# Design review: an antibody Fv against a Thermoactinomyces TubC N-terminal docking domain-containing protein

Target sequence: MMTLDLIEKVKEIGGELRVEGNQLKYRLPSGSERLVELIREKKMAIVTALTRPLIKNDEDYMNILRKLYVLARRIEAGEESLLKEYDELERLVLLYQGLI

Starting Fv: VH: QVQLVQSGAEVKKPGASVKVSCKASGYGSVSPGLSWVRQAPGQGIEWMGWILERIGVPNYAQKVQGRVTMTTDRSTSTAYMDLRSLRSDDTAVYYCARRGPYSSGGGPKYEPTEVWGQGTTVTVSS VL: DVVMTQSPLSLPVTLGQPASISCRSSQSLVYSNGNNFLNWFQQRPGQSPRRLIYKASNRDSGVPDRFSGSGSGTDFTLKISRVEAEDVGFYYCMQYLSTPYTFGGGTKVEIK

Predicted starting complex, target first:
Amino acid sequence: MMTLDLIEKVKEIGGELRVEGNQLKYRLPSGSERLVELIREKKMAIVTALTRPLIKNDEDYMNILRKLYVLARRIEAGEESLLKEYDELERLVLLYQGLI
Amino acid sequence: QVQLVQSGAEVKKPGASVKVSCKASGYGSVSPGLSWVRQAPGQGIEWMGWILERIGVPNYAQKVQGRVTMTTDRSTSTAYMDLRSLRSDDTAVYYCARRGPYSSGGGPKYEPTEVWGQGTTVTVSS
Amino acid sequence: DVVMTQSPLSLPVTLGQPASISCRSSQSLVYSNGNNFLNWFQQRPGQSPRRLIYKASNRDSGVPDRFSGSGSGTDFTLKISRVEAEDVGFYYCMQYLSTPYTFGGGTKVEIK
Repeated sequence: MMTLDLIEKVKEIGGELRVEGNQLKYRLPSGSERLVELIREKKMAIVTALTRPLIKNDEDYMNILRKLYVLARRIEAGEESLLKEYDELERLVLLYQGLI
Repeated sequence: QVQLVQSGAEVKKPGASVKVSCKASGYGSVSPGLSWVRQAPGQGIEWMGWILERIGVPNYAQKVQGRVTMTTDRSTSTAYMDLRSLRSDDTAVYYCARRGPYSSGGGPKYEPTEVWGQGTTVTVSS
Repeated sequence: DVVMTQSPLSLPVTLGQPASISCRSSQSLVYSNGNNFLNWFQQRPGQSPRRLIYKASNRDSGVPDRFSGSGSGTDFTLKISRVEAEDVGFYYCMQYLSTPYTFGGGTKVEIK
């Protein structure tokens, strides 16, 4: 089950997901242990999906890819502090691709 | 720590294709890009392009645009470079390269080492 | 594309003597933060290239202190203060400011 499907499934069963600070908080009906495991596994992807504007179309996608290439070049040049921003944008791309 | 192990030597005819693999092993966080370069016998080194491995999006050097496809297989941690319509001047040693792992608590000015595969000799001759 | 020009092409050196390799780029390699995006590589016979110097002047981990890089903008130099037998091979500069990343033509260092 991919991250966006998981978020919708939690809504369907009457659960709640939210982000407070950097922490993912969740409340699920009893008997949801399998979904809790998936939520823990996909925590970073869920936080990104709940806190960042998702890529909506190919224009947004191409803009984010261009940013990723600039960040990647700078990281390869030794600006490792940019890894956090790179990872966040990369997760947006992976969510759009349906790979996480 | 990180090692890049490439596939074995290839002998090809003009007009054929070659697919070189580059398998990553080791642990740690690595830079997002994997580069492909080549070195013709007795010649300098030419950068062919790079790929953002996790998202599988390549960026090719213009000189090889249209003849090269770079891909990744996330499940095997393996990158591939496929060069088509081979000519005799494609004879070279082909390398993959990337930065090594970043330290999570690294001190000021930490710079990861650069890691190169062992090279794959491709010979194109009639 | 940024053209990288190395000199000399061949550099015979007596053991224990200094060596100096020049690299010139067709464009400035200074990034907005003041760093020069130039690497130096060593390739020993039969081996893959190994990075020696990054950002024009910083030695990579495990590189002996007899290797030093200097220069800024378009003119760069790699120096070996006392050449040892293990230093035989090819040396390349590379710019990584803009794609395609480009290398100098190489300098062959050999013991005479």

The site is mostly helical, running from target Y61 to L99, with a short loop at G78 and E79. Binder residues are marked HC (heavy chain) or LC (light chain) and numbered sequentially along each chain; unmarked residues belong to the target.

At the start, CDR-H2 covers Y69 and reaches E90, V93, L94 and Q97. CDR-H3 meets I75, E76, E80 and L83, while the light chain lies along R74, A77 and E79. All structures and binding outcomes here come from computation, and none has been measured. Each trial is compared with the baseline, the best design up to that point.

## Trial 1: HC 57 and LC 31

HC V57→E with LC Y31→E sharply reduces predicted binding. In the baseline, HC V57 rests against L65 and Y69, and LC Y31 against R74. The variant cannot be placed reliably. A charge beside the nonpolar L65 is plausibly costly, but either replacement could be responsible.

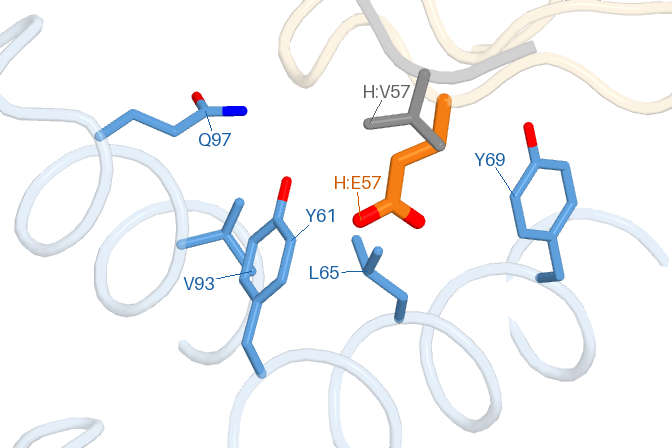
HC V57→E overlaid on the earlier pose near L65 and Y69, with the old side chain gray, the new one orange and target residues blue. In every panel, a dashed line is a polar contact in that particular model; the text goes by what most predictions agree on, which may be fewer bonds.

## Trial 2: HC 52 and LC 31

HC L52→V with LC Y31→A underperforms badly in silico. Both shrink contacting side chains: HC L52 lies on L68 and Y69, and LC Y31 on R74. Lost packing is a reasonable inference, though there is no dependable pose to confirm it.

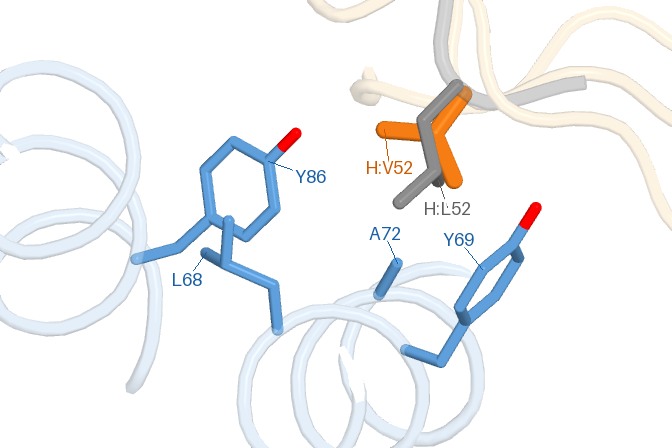
HC L52→V among L68, Y69, A72 and Y86.

## Trial 3: HC 32 and HC 50

HC P32→E with HC W50→R is predicted to weaken binding greatly. The tryptophan spans Y69, A72, R73 and E76; arginine trades that broad coverage for a salt bridge to E76. In CDR-H1, HC E32 loses the proline's contact with Y86 and brings its negative charge close to E76. The new bridge apparently cannot offset the combined costs.

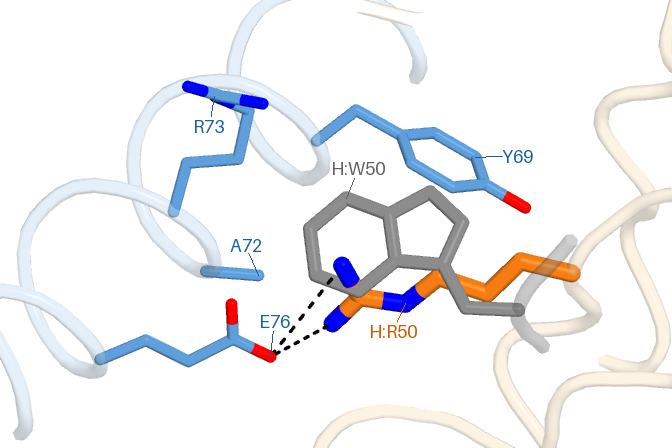
HC W50→R beside Y69, A72, R73 and E76.

## Trial 4: HC 55 and LC 37

HC I55→V with LC F37→L improves predicted binding, and both enter the baseline. Valine gives up contact with E90 but keeps V93, L94 and the backbone hydrogen bond to Q97. LC L37 still touches A77, while LC N33 and LC N35 gain hydrogen bonds to the A77 backbone. The smaller leucine may let CDR-L1 settle closer, although this trial cannot separate the replacements.

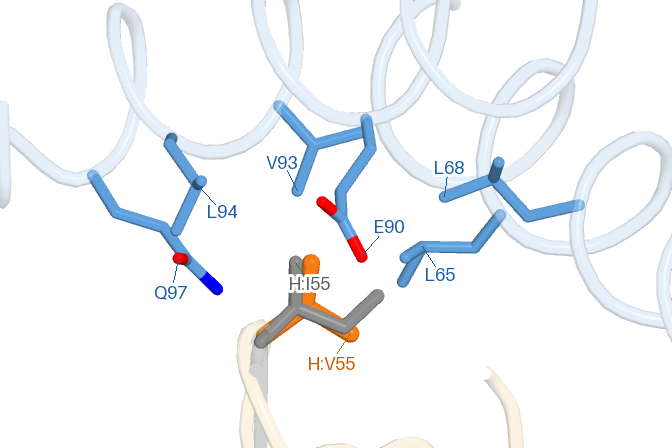
HC I55→V near E90, V93, L94 and Q97.

## Trial 5: HC 55 and LC 98

With HC V55→I and LC S98→Q, predicted binding is essentially unchanged, so the baseline stays. Isoleucine regains E90, and LC 98 only grazes R73 either way. HC 55 seems to accept both branched residues, which points tentatively to LC L37 as the source of the previous gain.

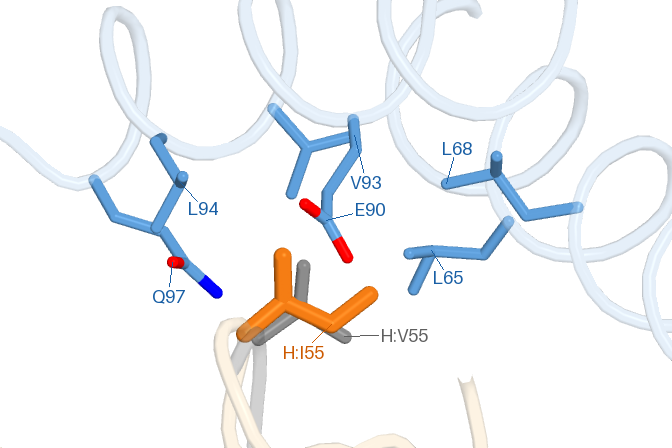
HC V55→I near E90, V93, L94 and Q97.

## Trial 6: HC 52 and HC 58

HC L52→P with HC P58→L greatly reduces predicted binding. HC 52 now only brushes Y69, and HC 58 loses its backbone hydrogen bond to that residue. The pose shifts, breaking the salt bridge between HC R54 and E90. Since proline constrains the backbone, adding one and removing another probably reshapes CDR-H2.

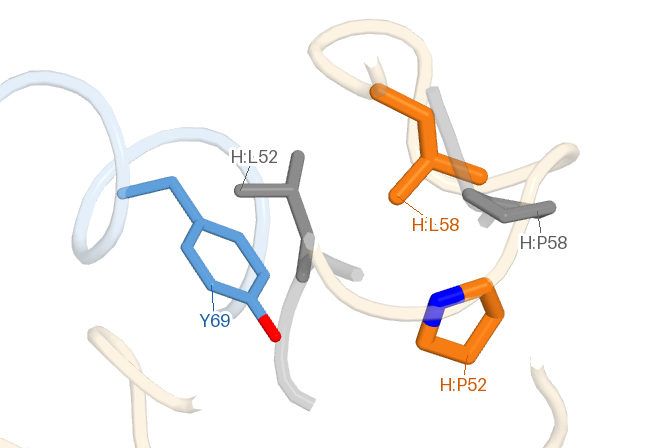
HC L52→P and HC P58→L around Y69, with the old binder overlaid on the new pose.

## Trial 7: HC 50 and HC 52

HC W50→D with HC L52→T underperforms by a wide margin in silico. Aspartate forms a salt bridge with R73, but both positions stop packing against Y69. Backbone hydrogen bonds from CDR-H2 to Y69 and Q97 also disappear. As in trial 3, a charge pair seems a poor substitute for broad nonpolar contact.

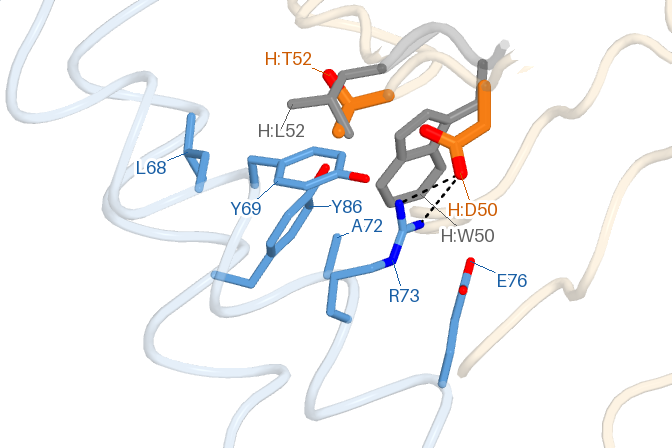
HC W50→D and HC L52→T near Y69, A72, R73 and Y86.

## Trial 8: HC 54 and HC 58

HC R54→K with HC P58→M is predicted to weaken binding severely. Lysine preserves the E90 salt bridge, whereas methionine loses the backbone bond to Y69. HC L52 also leaves Y69, and HC V55 leaves L94 and Q97. Together with trial 6, this suggests that HC P58 supports the loop's shape, though neither trial isolates it.

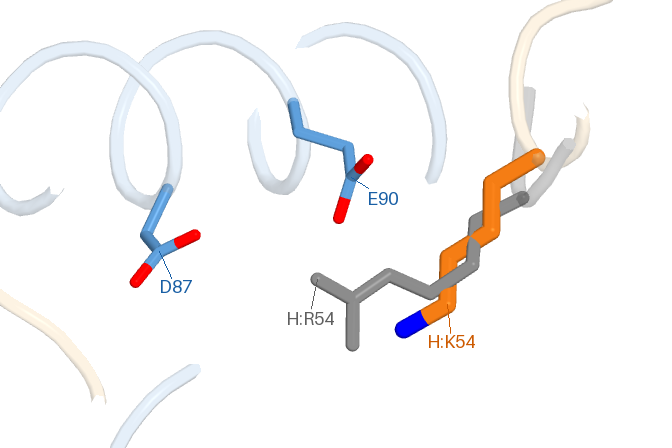
HC R54→K beside D87 and E90.

## Trial 9: HC 52 and HC 59

After HC L52→F and HC N59→T, predicted binding is much reduced. Both original residues contact Y69, with HC N59 adding a backbone hydrogen bond. Phenylalanine may crowd the site, or branched threonine may disturb the backbone; the modelled pose is too uncertain to tell.

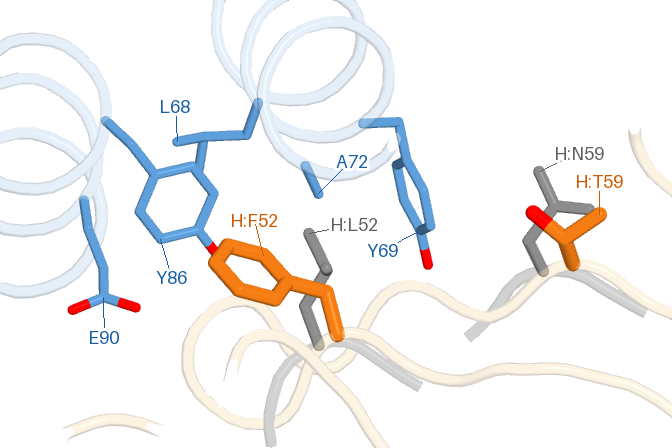
HC L52→F and HC N59→T overlaid on the earlier pose near L68, Y69 and A72.

## Trial 10: HC 110 and LC 98

HC Y110→F with LC S98→L leaves predicted binding about the same, and neither is kept. Faint contacts with E80 and R73, respectively, fade away. Neither side chain's hydroxyl appears important in this baseline.

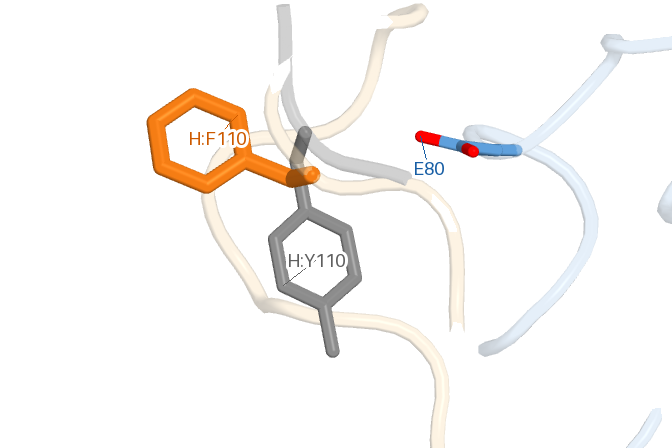
HC Y110→F near E80.

## Trial 11: HC 54 and LC 101

HC R54→Y with LC Y101→S underperforms in silico. Tyrosine still lies against E90 but cannot form the salt bridge, and the short serine in CDR-L3 loses a hydrogen bond to E76. Each replacement removes a polar partner from a target carboxylate, so both may contribute.

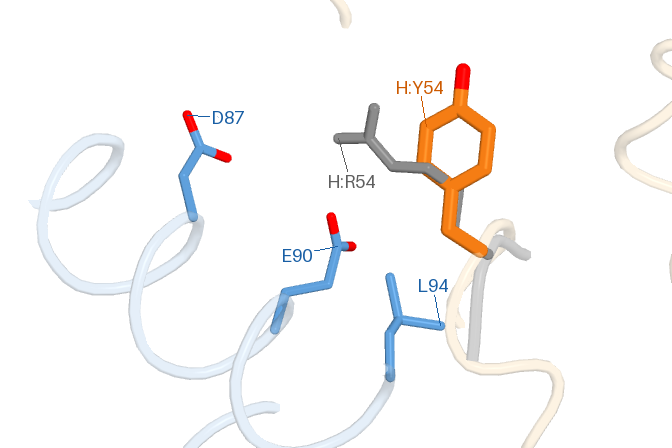
HC R54→Y beside D87, E90 and L94.

## Trial 12: HC 50 and HC 54

HC W50→R with HC R54→N reduces predicted binding steeply, leaving no trustworthy pose. The pair removes the ring covering Y69, A72 and R73, along with the charge that pairs with E90. The result fits the earlier signs that charged residues suit HC 50 poorly.

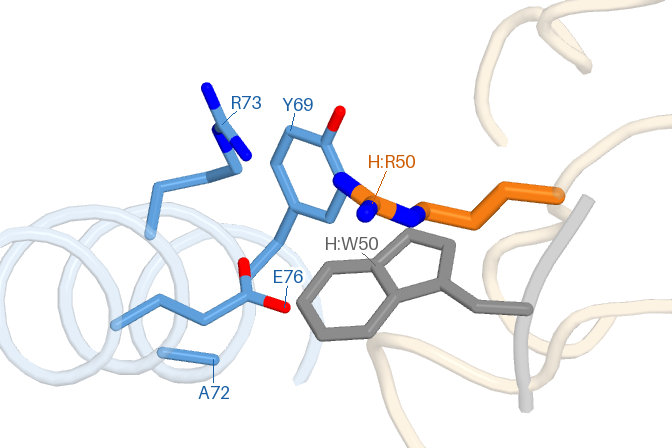
HC W50→R with Y69, A72, R73 and E76.

## Trial 13: HC 57 and LC 98

HC V57→P with LC S98→Q is predicted to weaken binding. Proline keeps L65 and the backbone bond to Y69, but its packing moves from Y69 to Y61. HC P58 loses its own bond to Y69, and HC P32 leaves A72 and Y86. LC Q98 again only skims R73 and seemed harmless in trial 5, making the proline the likelier cause.

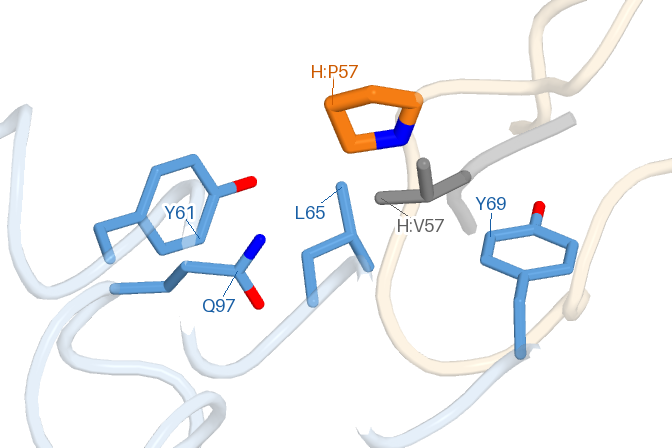
HC V57→P near Y61, L65 and Y69.

## Trial 14: HC 52 and LC 31

HC L52→D with LC Y31→T underperforms heavily in silico. In this baseline, HC L52 contacts Y69, while LC Y31 lies over A77 and E79 and hydrogen-bonds to the latter. The variant's placement is unresolved, but burying an aspartate and removing the tyrosine are both plausible penalties.

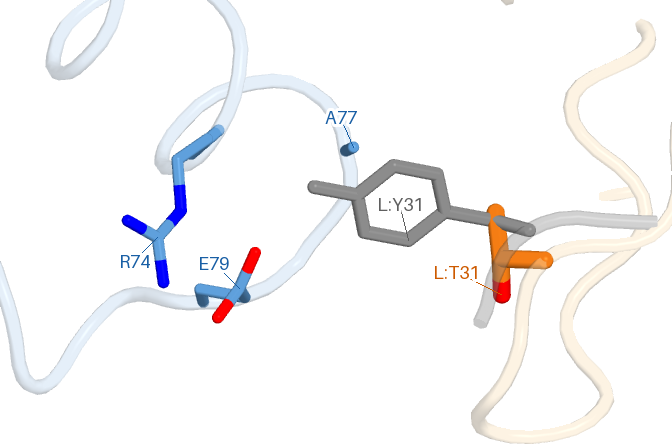
LC Y31→T overlaid on the earlier pose near R74, A77 and E79.

## Trial 15: HC 102 and LC 99

With HC Y102→I and LC T99→A, predicted binding is reduced. The CDR-H3 tyrosine reaches I75, E76, E80 and L83, whereas isoleucine retains only E80. LC 99 stays in marginal contact with R73, so the lost aromatic coverage is the more likely explanation.

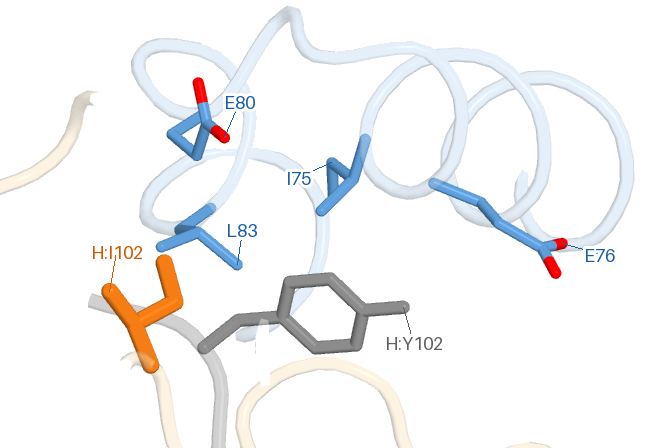
HC Y102→I among I75, E76, E80 and L83.

## Trial 16: HC 109 and HC 113

HC K109→T with HC T113→I outperforms the baseline in silico, and both are carried forward. Neither original residue holds a stable target contact; afterward, HC T109 merely grazes E80 and HC I113 still has none. Direct contacts therefore do not explain the gain. Nearby, HC Y110 settles onto I75 and L83 as HC Y102 leaves I75, suggesting a favorable rearrangement of CDR-H3.

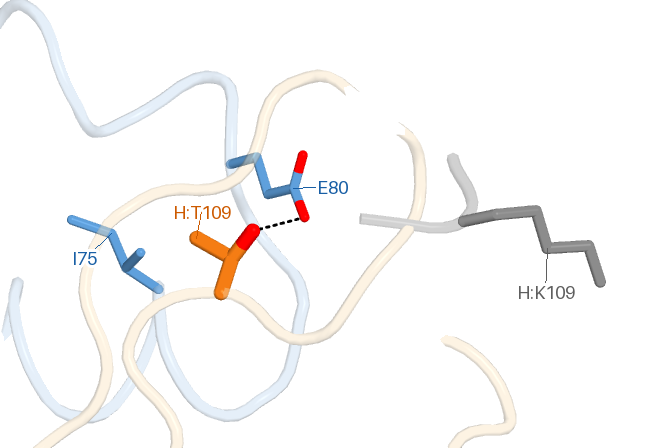
HC K109→T near I75 and E80, with the old binder overlaid on the new pose.

## Trial 17: HC 54 and HC 102

HC R54→K with HC Y102→L roughly matches the baseline in silico and is not adopted. Lysine stays against E90, although without the salt bridge, so a nearby positive charge may suffice. HC Y102 has no stable contact in this baseline, which may explain why replacing it is tolerated here, unlike in trial 15.

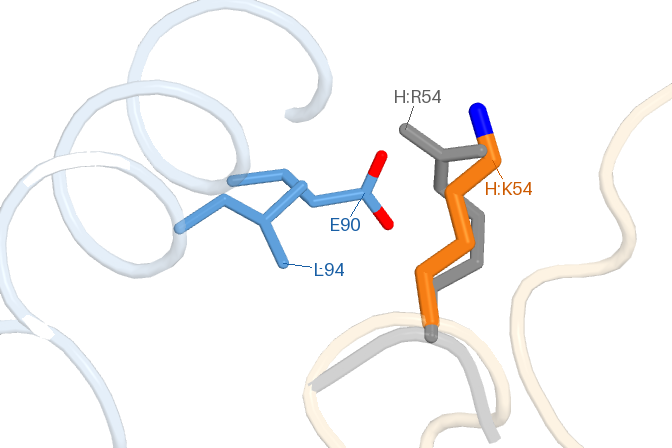
HC R54→K beside E90 and L94.

## Trial 18: HC 55 and HC 110

HC V55→Y with HC Y110→V is predicted to weaken binding drastically, and no reliable pose emerges. Tyrosine may be too bulky for the spot against V93 and L94, while valine may be too short to reach I75 and L83. Their effects cannot be separated.

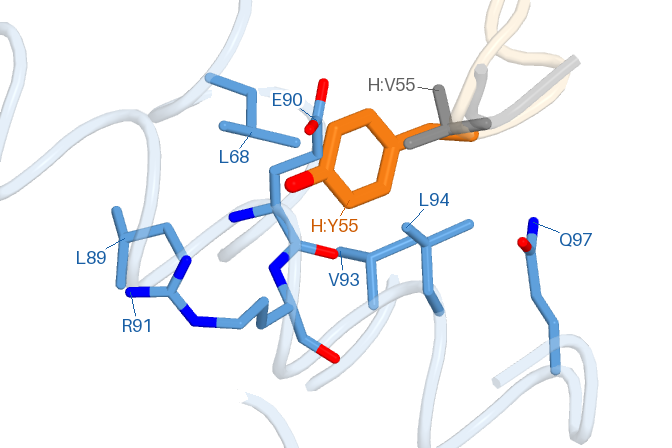
HC V55→Y overlaid on the earlier pose near E90, V93, L94 and Q97.

## The resulting design and what the target favors

The best design is that of trial 16. It carries HC I55→V, HC K109→T, HC T113→I and LC F37→L, outperforms the start in silico, and has a confidently modelled interface.

Final Fv: VH: QVQLVQSGAEVKKPGASVKVSCKASGYGSVSPGLSWVRQAPGQGIEWMGWILERVGVPNYAQKVQGRVTMTTDRSTSTAYMDLRSLRSDDTAVYYCARRGPYSSGGGPTYEPIEVWGQGTTVTVSS VL: DVVMTQSPLSLPVTLGQPASISCRSSQSLVYSNGNNLLNWFQQRPGQSPRRLIYKASNRDSGVPDRFSGSGSGTDFTLKISRVEAEDVGFYYCMQYLSTPYTFGGGTKVEIK

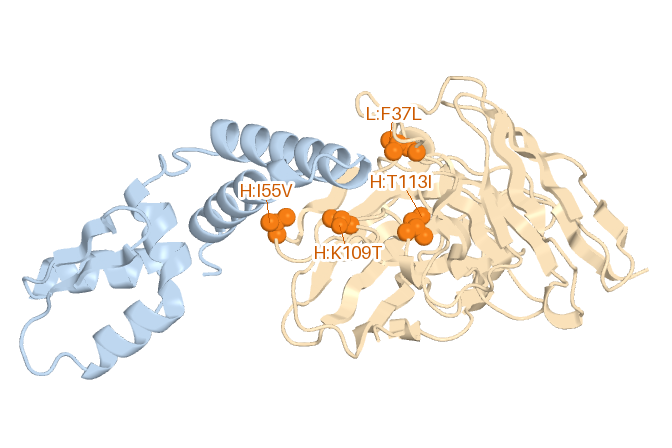
The final complex, with the target pale blue, the binder pale orange and side chains that differ from the start as orange spheres.

Because replacements come in pairs, preferences at single positions are inferences. The predictions chiefly favor an intact CDR-H2 around Y69: a broad aromatic at HC 50, leucine at HC 52, valine at HC 57 against L65, and backbone hydrogen bonds from HC 52, HC 57 and HC N59. HC P58 seems worth keeping for loop shape. Further along, they favor a positive residue at HC 54 facing E90, and valine or isoleucine at HC 55 against V93 and L94.

On the other side of the site, the predictions favor a CDR-H3 aromatic over I75 and L83, supplied by HC Y110 in the final design. E76 takes polar partners, HC R99 and LC Y101. Around A77 and E79, the favored arrangement combines tyrosine at LC 31, leucine at LC 37, and asparagines at LC 33 and LC 35 bonding to the target backbone. LC 98 appears tolerant of change.

The predictions disfavor charges at HC 50, HC 52 or HC 57, adding or removing CDR-H2 prolines, resizing HC L52, a bulky ring at HC 55, and shrinking aromatics that are engaged with the target. Above all, they favor preserving the packing around Y69 over trading it for a new salt bridge.